The target was sporulation protein YabP from Eubacteriales.

Target sequence: MSDEFNKKKHTFFMANRETAEISGVTDVDSFNEEEITAVTDYGEMMIKGSGLQVEALDLETGVLKIGGNVAAVVYTERKVSKSKFGRLFS

Starting nanobody, numbered sequentially along the chain: QVQLQESGGGLVQPGGSLRLSCAASGSIFRRNTMGWYRQTPGNQRELVATISSRGYTNYADSLKGRFTISRENAENTVYLQMNSLKPEDTAIYYCKYMGLPPRGSLIQYWGQGTQVTVSS

Every structure and outcome here reflects how a prediction model saw the interface, and none was measured at the bench.

The first variant, T50R in the binder's CDR2, was less likely to bind than the starting design, by the model. T50 had packed against the target's N32 and hydrogen-bonded to it. Arginine kept that hold and added salt bridges to target E33 and E34, but binder S52 lost its contacts with target D29 and S30. The longer side chain may have gained its charge pairs by unsettling the rest of the loop. The starting design remained the current lead.

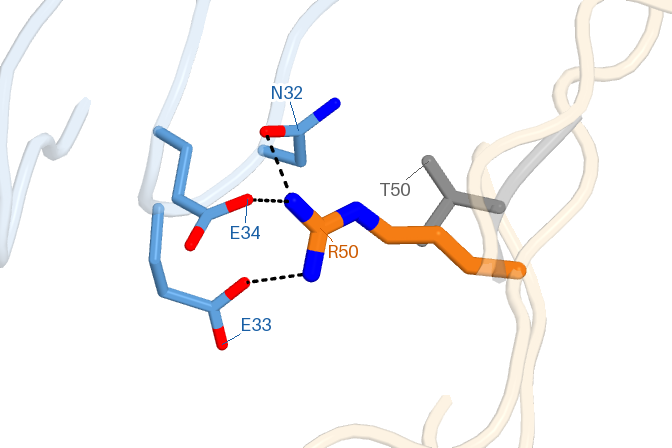
T50R beside target N32, E33 and E34, with the old side chain in gray, the new one in orange and target residues in blue. Throughout, dashed lines are the polar contacts of just the one model drawn; only those that persist from model to model count as bonds in the text.

Pairing L100D with L106I in CDR3 made binding far less likely in the prediction. Both leucines had rested on the target's hydrophobic F31 and V54, and L100 also reached V28 and L57. The model could not place the variant with confidence, so no new contacts could be read. Burying a charged aspartate there would plausibly be costly, though the two edits were not separated. Neither was kept.

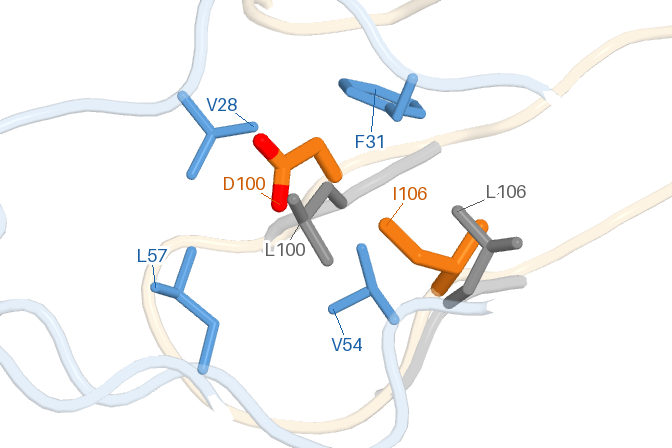
L100D and L106I, laid onto the earlier design's pose, with target V28, F31, V54 and L57.

With T33V in CDR1, the model judged the nanobody more likely to bind. Threonine had packed on target F31 and hydrogen-bonded to its backbone. Valine, similar in shape but without the hydroxyl, gave up that bond and packed on both S30 and F31. Elsewhere, binder Y56 gained a hydrogen bond to target D29, while binder R31 came off F31. A nonpolar fit beside the aromatic ring seemed to matter more than the lost bond. This variant became the current lead.

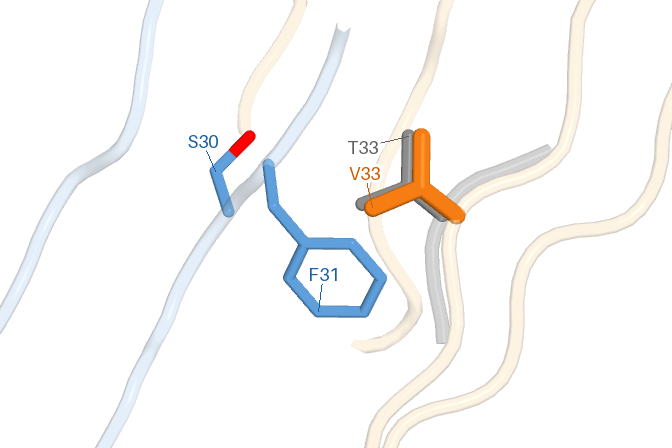
T33V with target S30 and F31.

Q108E, in CDR3, left the predicted likelihood of binding about the same. Glutamine had only grazed the target's E33 and Q53. Glutamate put a negative charge near E33, but the position was probably too peripheral for repulsion to count for much. The edit was not carried forward.

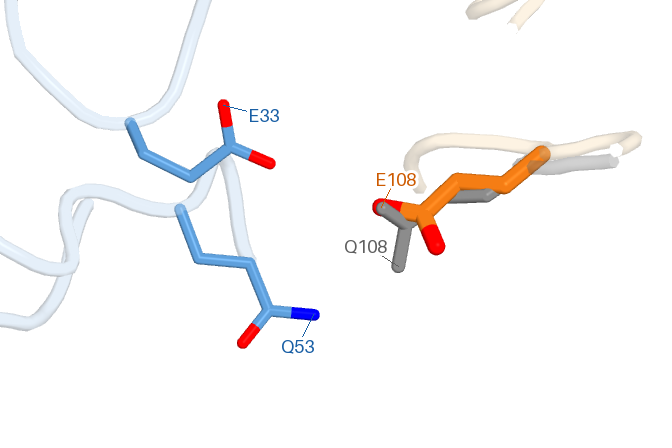
Q108E with target E33 and Q53.

A variant with G104Y and L106N in CDR3 was far less likely to bind, according to the model. Binder G104 had made a backbone-to-backbone hydrogen bond with target L57, and L106 had packed on target F31. No reliable pose emerged after the edits. A bulky ring in place of glycine, a polar amide in place of leucine, or both could have been responsible. The current lead stood.

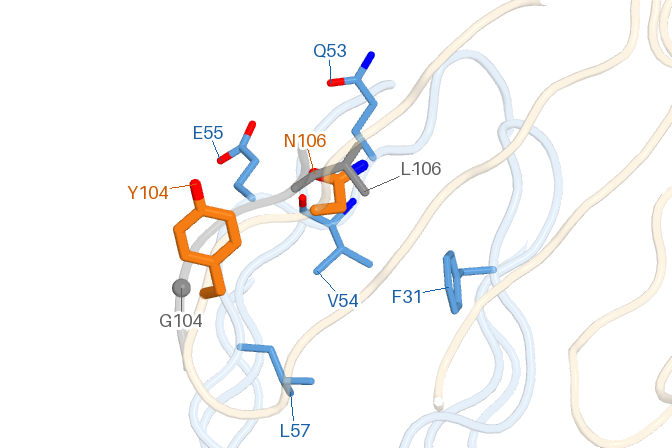
G104Y and L106N with target F31, Q53, V54, E55 and L57.

Y56R in CDR2 raised the modelled likelihood of binding. Tyrosine had hydrogen-bonded to the target's D29 and E44 and packed against them and S30. Arginine lay along D29, S30 and T37 and formed a salt bridge with E44. Around target D29, binder S52 traded its bond to the backbone for one to the side chain and packed closer, while binder R54 lost its salt bridge. A long, positive side chain apparently suited this acidic patch, and the variant became the current lead.

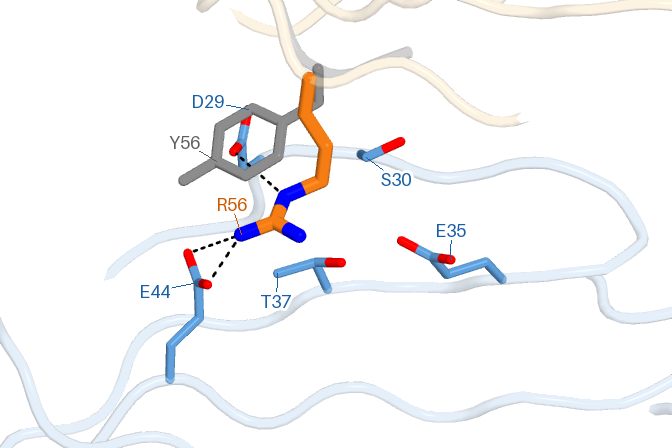
Y56R with target D29, S30, E35, T37 and E44.

Next came R31I in CDR1 together with R56Y in CDR2, which the model rated far less likely to bind. Binder R31 had formed a salt bridge with target D27 and touched L59, whereas isoleucine packed on V28. Tyrosine at 56 went back to hydrogen-bonding with target D29 and E44, giving up the salt bridge to E44, and binder M98 lost touch with target N32. Undoing the earlier gain at 56 probably contributed, but the share due to R31I was unclear. Both edits were dropped.

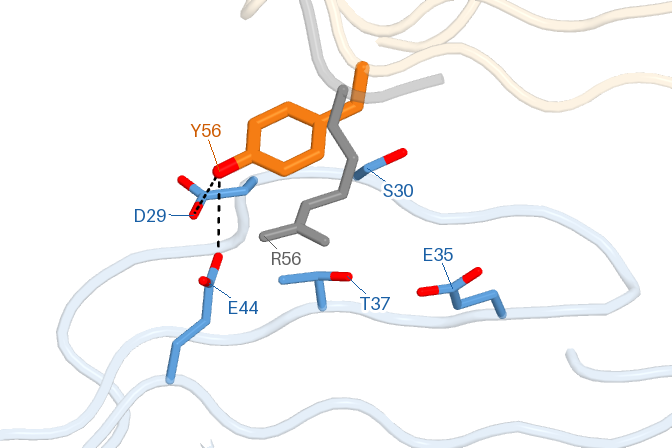
R56Y with target D29, S30, E35, T37 and E44.

The model saw essentially no change in the chance of binding with R103K in CDR3. Lysine packed on target D58 and formed a salt bridge with it, just as arginine had, suggesting that either positive side chain could serve. The current lead kept R103.

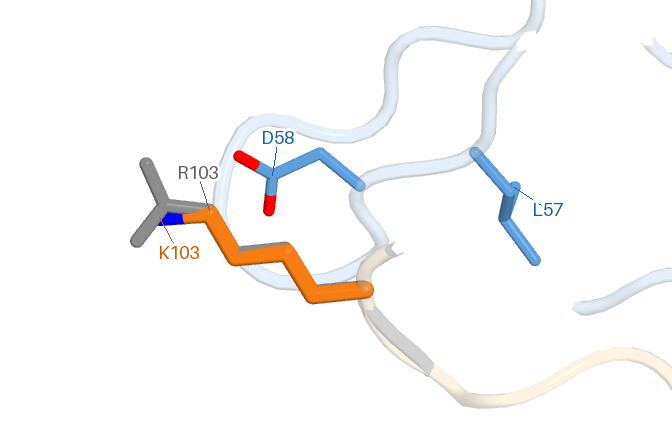
R103K with target L57 and D58.

L100T, alone in CDR3, made predicted binding far less likely. Leucine had spanned the target's V28, F31, V54 and L57. The shorter, more polar threonine still met F31 and L57 but no longer reached either valine. This single edit pointed to binder position 100 as a hydrophobic anchor that needed to fill its site. L100 stayed.

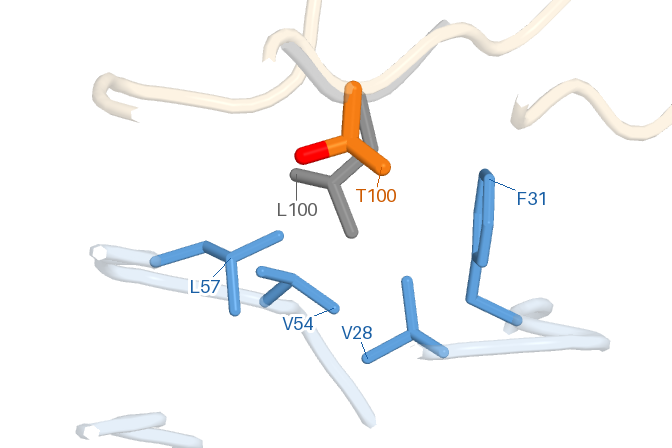
L100T with target V28, F31, V54 and L57.

Combining G104Y and Q108S in CDR3 gave a variant far less likely to bind, by the model. Tyrosine retained the backbone hydrogen bond to target L57, and serine lost only glutamine's faint touch on target Q53. Binder P102 gained packing on target L59, while binder S52 lost packing on target D29. These small shifts did not explain so large a drop. Strain from replacing a flexible glycine was one possibility, though untested in isolation here. The current lead was unchanged.

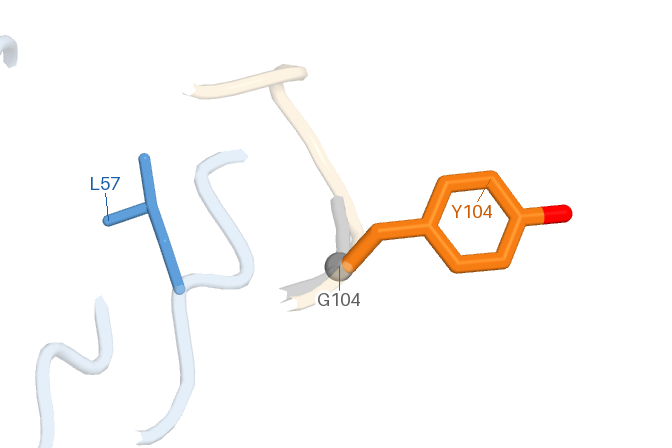
G104Y with target L57.

After P102A in CDR3, binding was predicted to be about as likely as before. Alanine preserved proline's backbone hydrogen bond with target L59 and added some packing on that residue. The useful contact appeared to come from the main chain, with little need for the proline ring. The edit was not adopted.

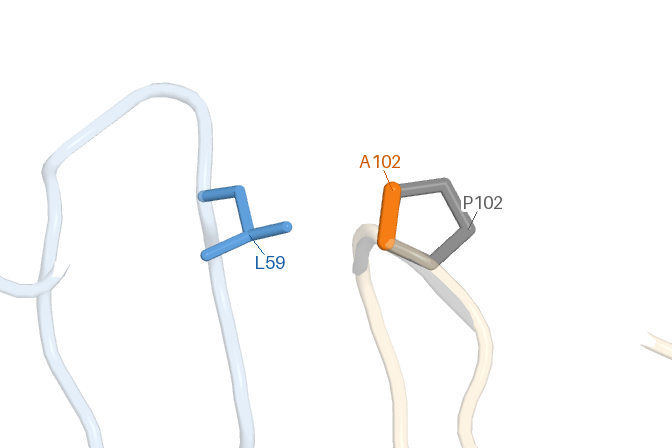
P102A with target L59.

V33I in CDR1 with P102F in CDR3 lowered the modelled likelihood of binding. Isoleucine packed on target S30 and F31, as valine had. Phenylalanine kept the backbone bond to target L59 and added packing on L59 and E60, but binder S52 slipped off target S30. Extra bulk at either position might have disturbed the fit, and the contacts did not settle which. Neither edit was retained.

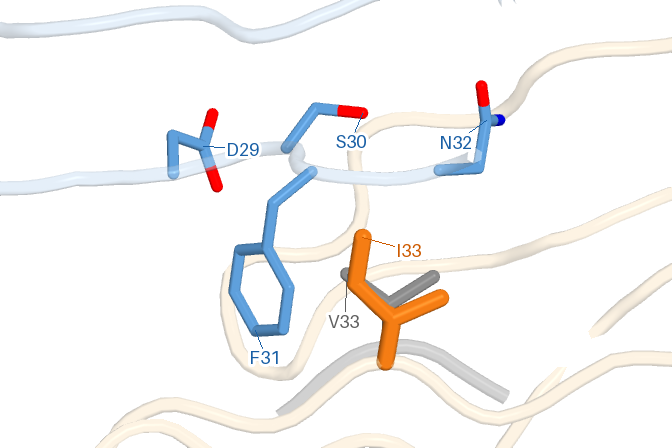
V33I with target D29, S30, F31 and N32.

The variant carrying R31I in CDR1 and N58H in CDR2 was more likely to bind, in the model's view. Isoleucine exchanged arginine's salt bridge to target D27 and contact with L59 for packing on the hydrophobic V28 and F31. Asparagine at 58 had hydrogen-bonded to target N32 and E35, while histidine packed across N32, E34 and E35 and hydrogen-bonded to E34. Binder S52 lost packing on target D29, and binder M98 on target N32. Broader packing may have outweighed these losses, but neither edit could be credited alone. R31I had now appeared in both a loss and a gain, so it could at least be accommodated with R56 and H58 present. Both edits entered the current lead.

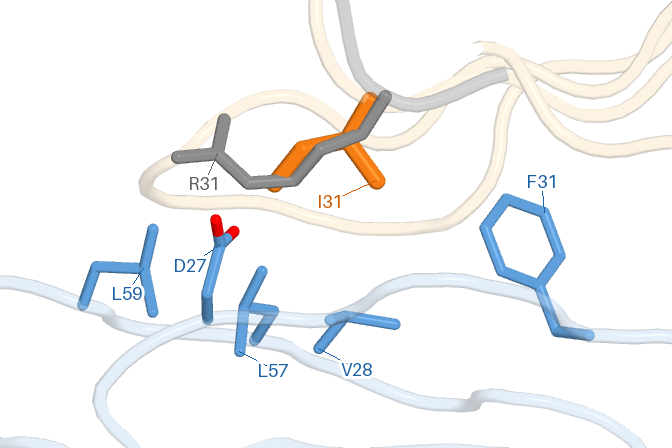
R31I with target D27, V28, F31, L57 and L59.

With L100M and L106F in CDR3, the model found binding less likely. Methionine held on to target F31, V54 and L57 but missed V28. Phenylalanine packed on target Q53 instead of F31, and binder I31 also lost its contact with F31. Although both replacements were hydrophobic, together they seemed to cover the target's nonpolar patch less well. Both leucines were kept.

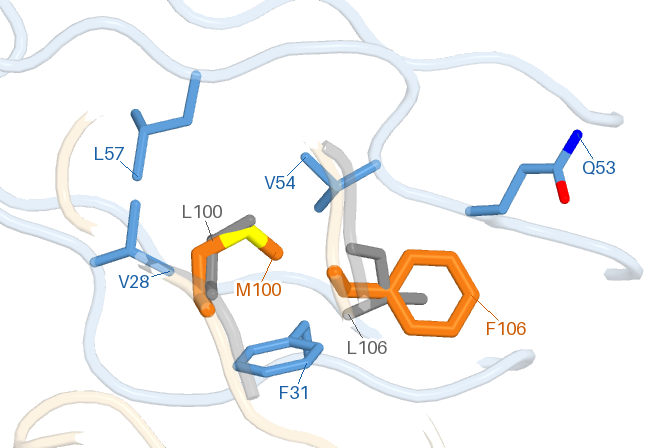
L100M and L106F with target V28, F31, Q53, V54 and L57.

G104V in CDR3 produced a variant less likely to bind, by the model. Glycine's backbone bond to target L57 disappeared, and valine made no lasting contact. The neighbouring bonds from binder P102 to target L59 and from binder S105 to the backbone of target E55 went too. New contacts from binder S52 to the backbone of target D29 and from binder R103 to target E60 did not appear to compensate. Along with the tyrosine variants, this suggested that the loop had little tolerance for bulk at 104. Glycine stayed.

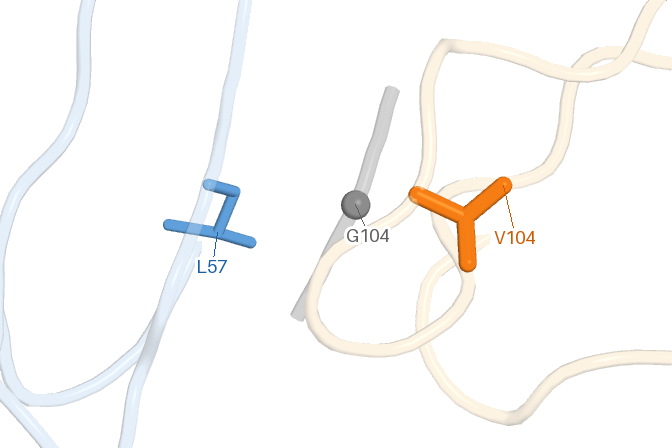
G104V with target L57.

P102T in CDR3 made no appreciable difference to the predicted chance of binding. Like alanine, threonine kept the backbone bond to target L59 and packed on it, again suggesting that a small side chain could stand in for proline. The current lead was retained.

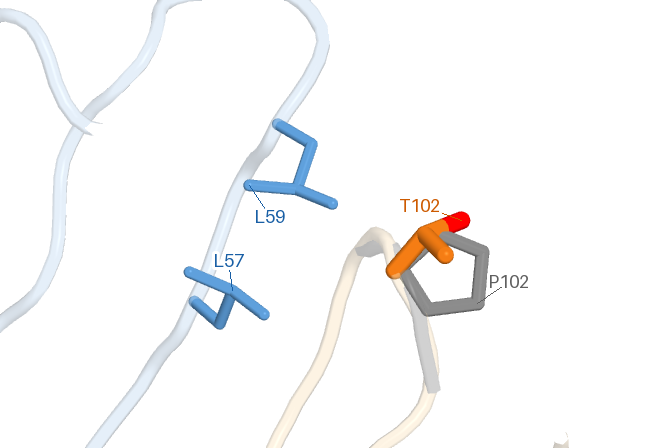
P102T with target L57 and L59.

The best design overall carried R31I, T33V, Y56R and N58H. By the model, it was far more likely to bind than the starting nanobody, and its interface was predicted with confidence.

Final sequence: QVQLQESGGGLVQPGGSLRLSCAASGSIFRINVMGWYRQTPGNQRELVATISSRGRTHYADSLKGRFTISRENAENTVYLQMNSLKPEDTAIYYCKYMGLPPRGSLIQYWGQGTQVTVSS

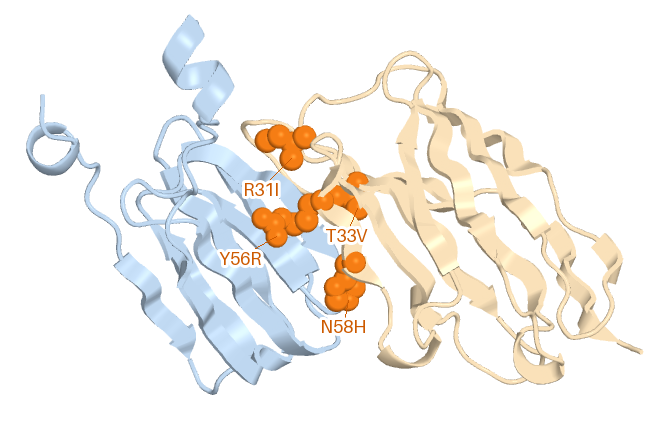
The whole final complex, with the target in pale blue, the binder in pale orange and the side chains that differ from the start as orange spheres.

The predictions favored a binder that covered the target's hydrophobic patch of V28, F31, V54 and L57. Leucine at binder position 100 was the clearest anchor, with I31, V33, M98 and L106 also gathered around target F31. They favored a CDR3 whose backbone bonded to target E55, L57 and L59, with glycine at 104 and proline or another small residue at 102.

On the surrounding acidic surface, the preferred design placed binder R56 against target D29 and E44, K96 against E33, R30 and R54 against D27, and arginine at 103 against D58, where lysine did about as well. Binder T50, S52 and H58 supplied hydrogen bonds to target N32, D29 and E34, respectively, and framework Y37 bonded to target E33.

The predictions argued against short or polar side chains at binder position 100, bulk at 104, and arginine at 50 despite its extra salt bridges. Replacing L106 also looked risky, although it was only ever changed alongside another edit.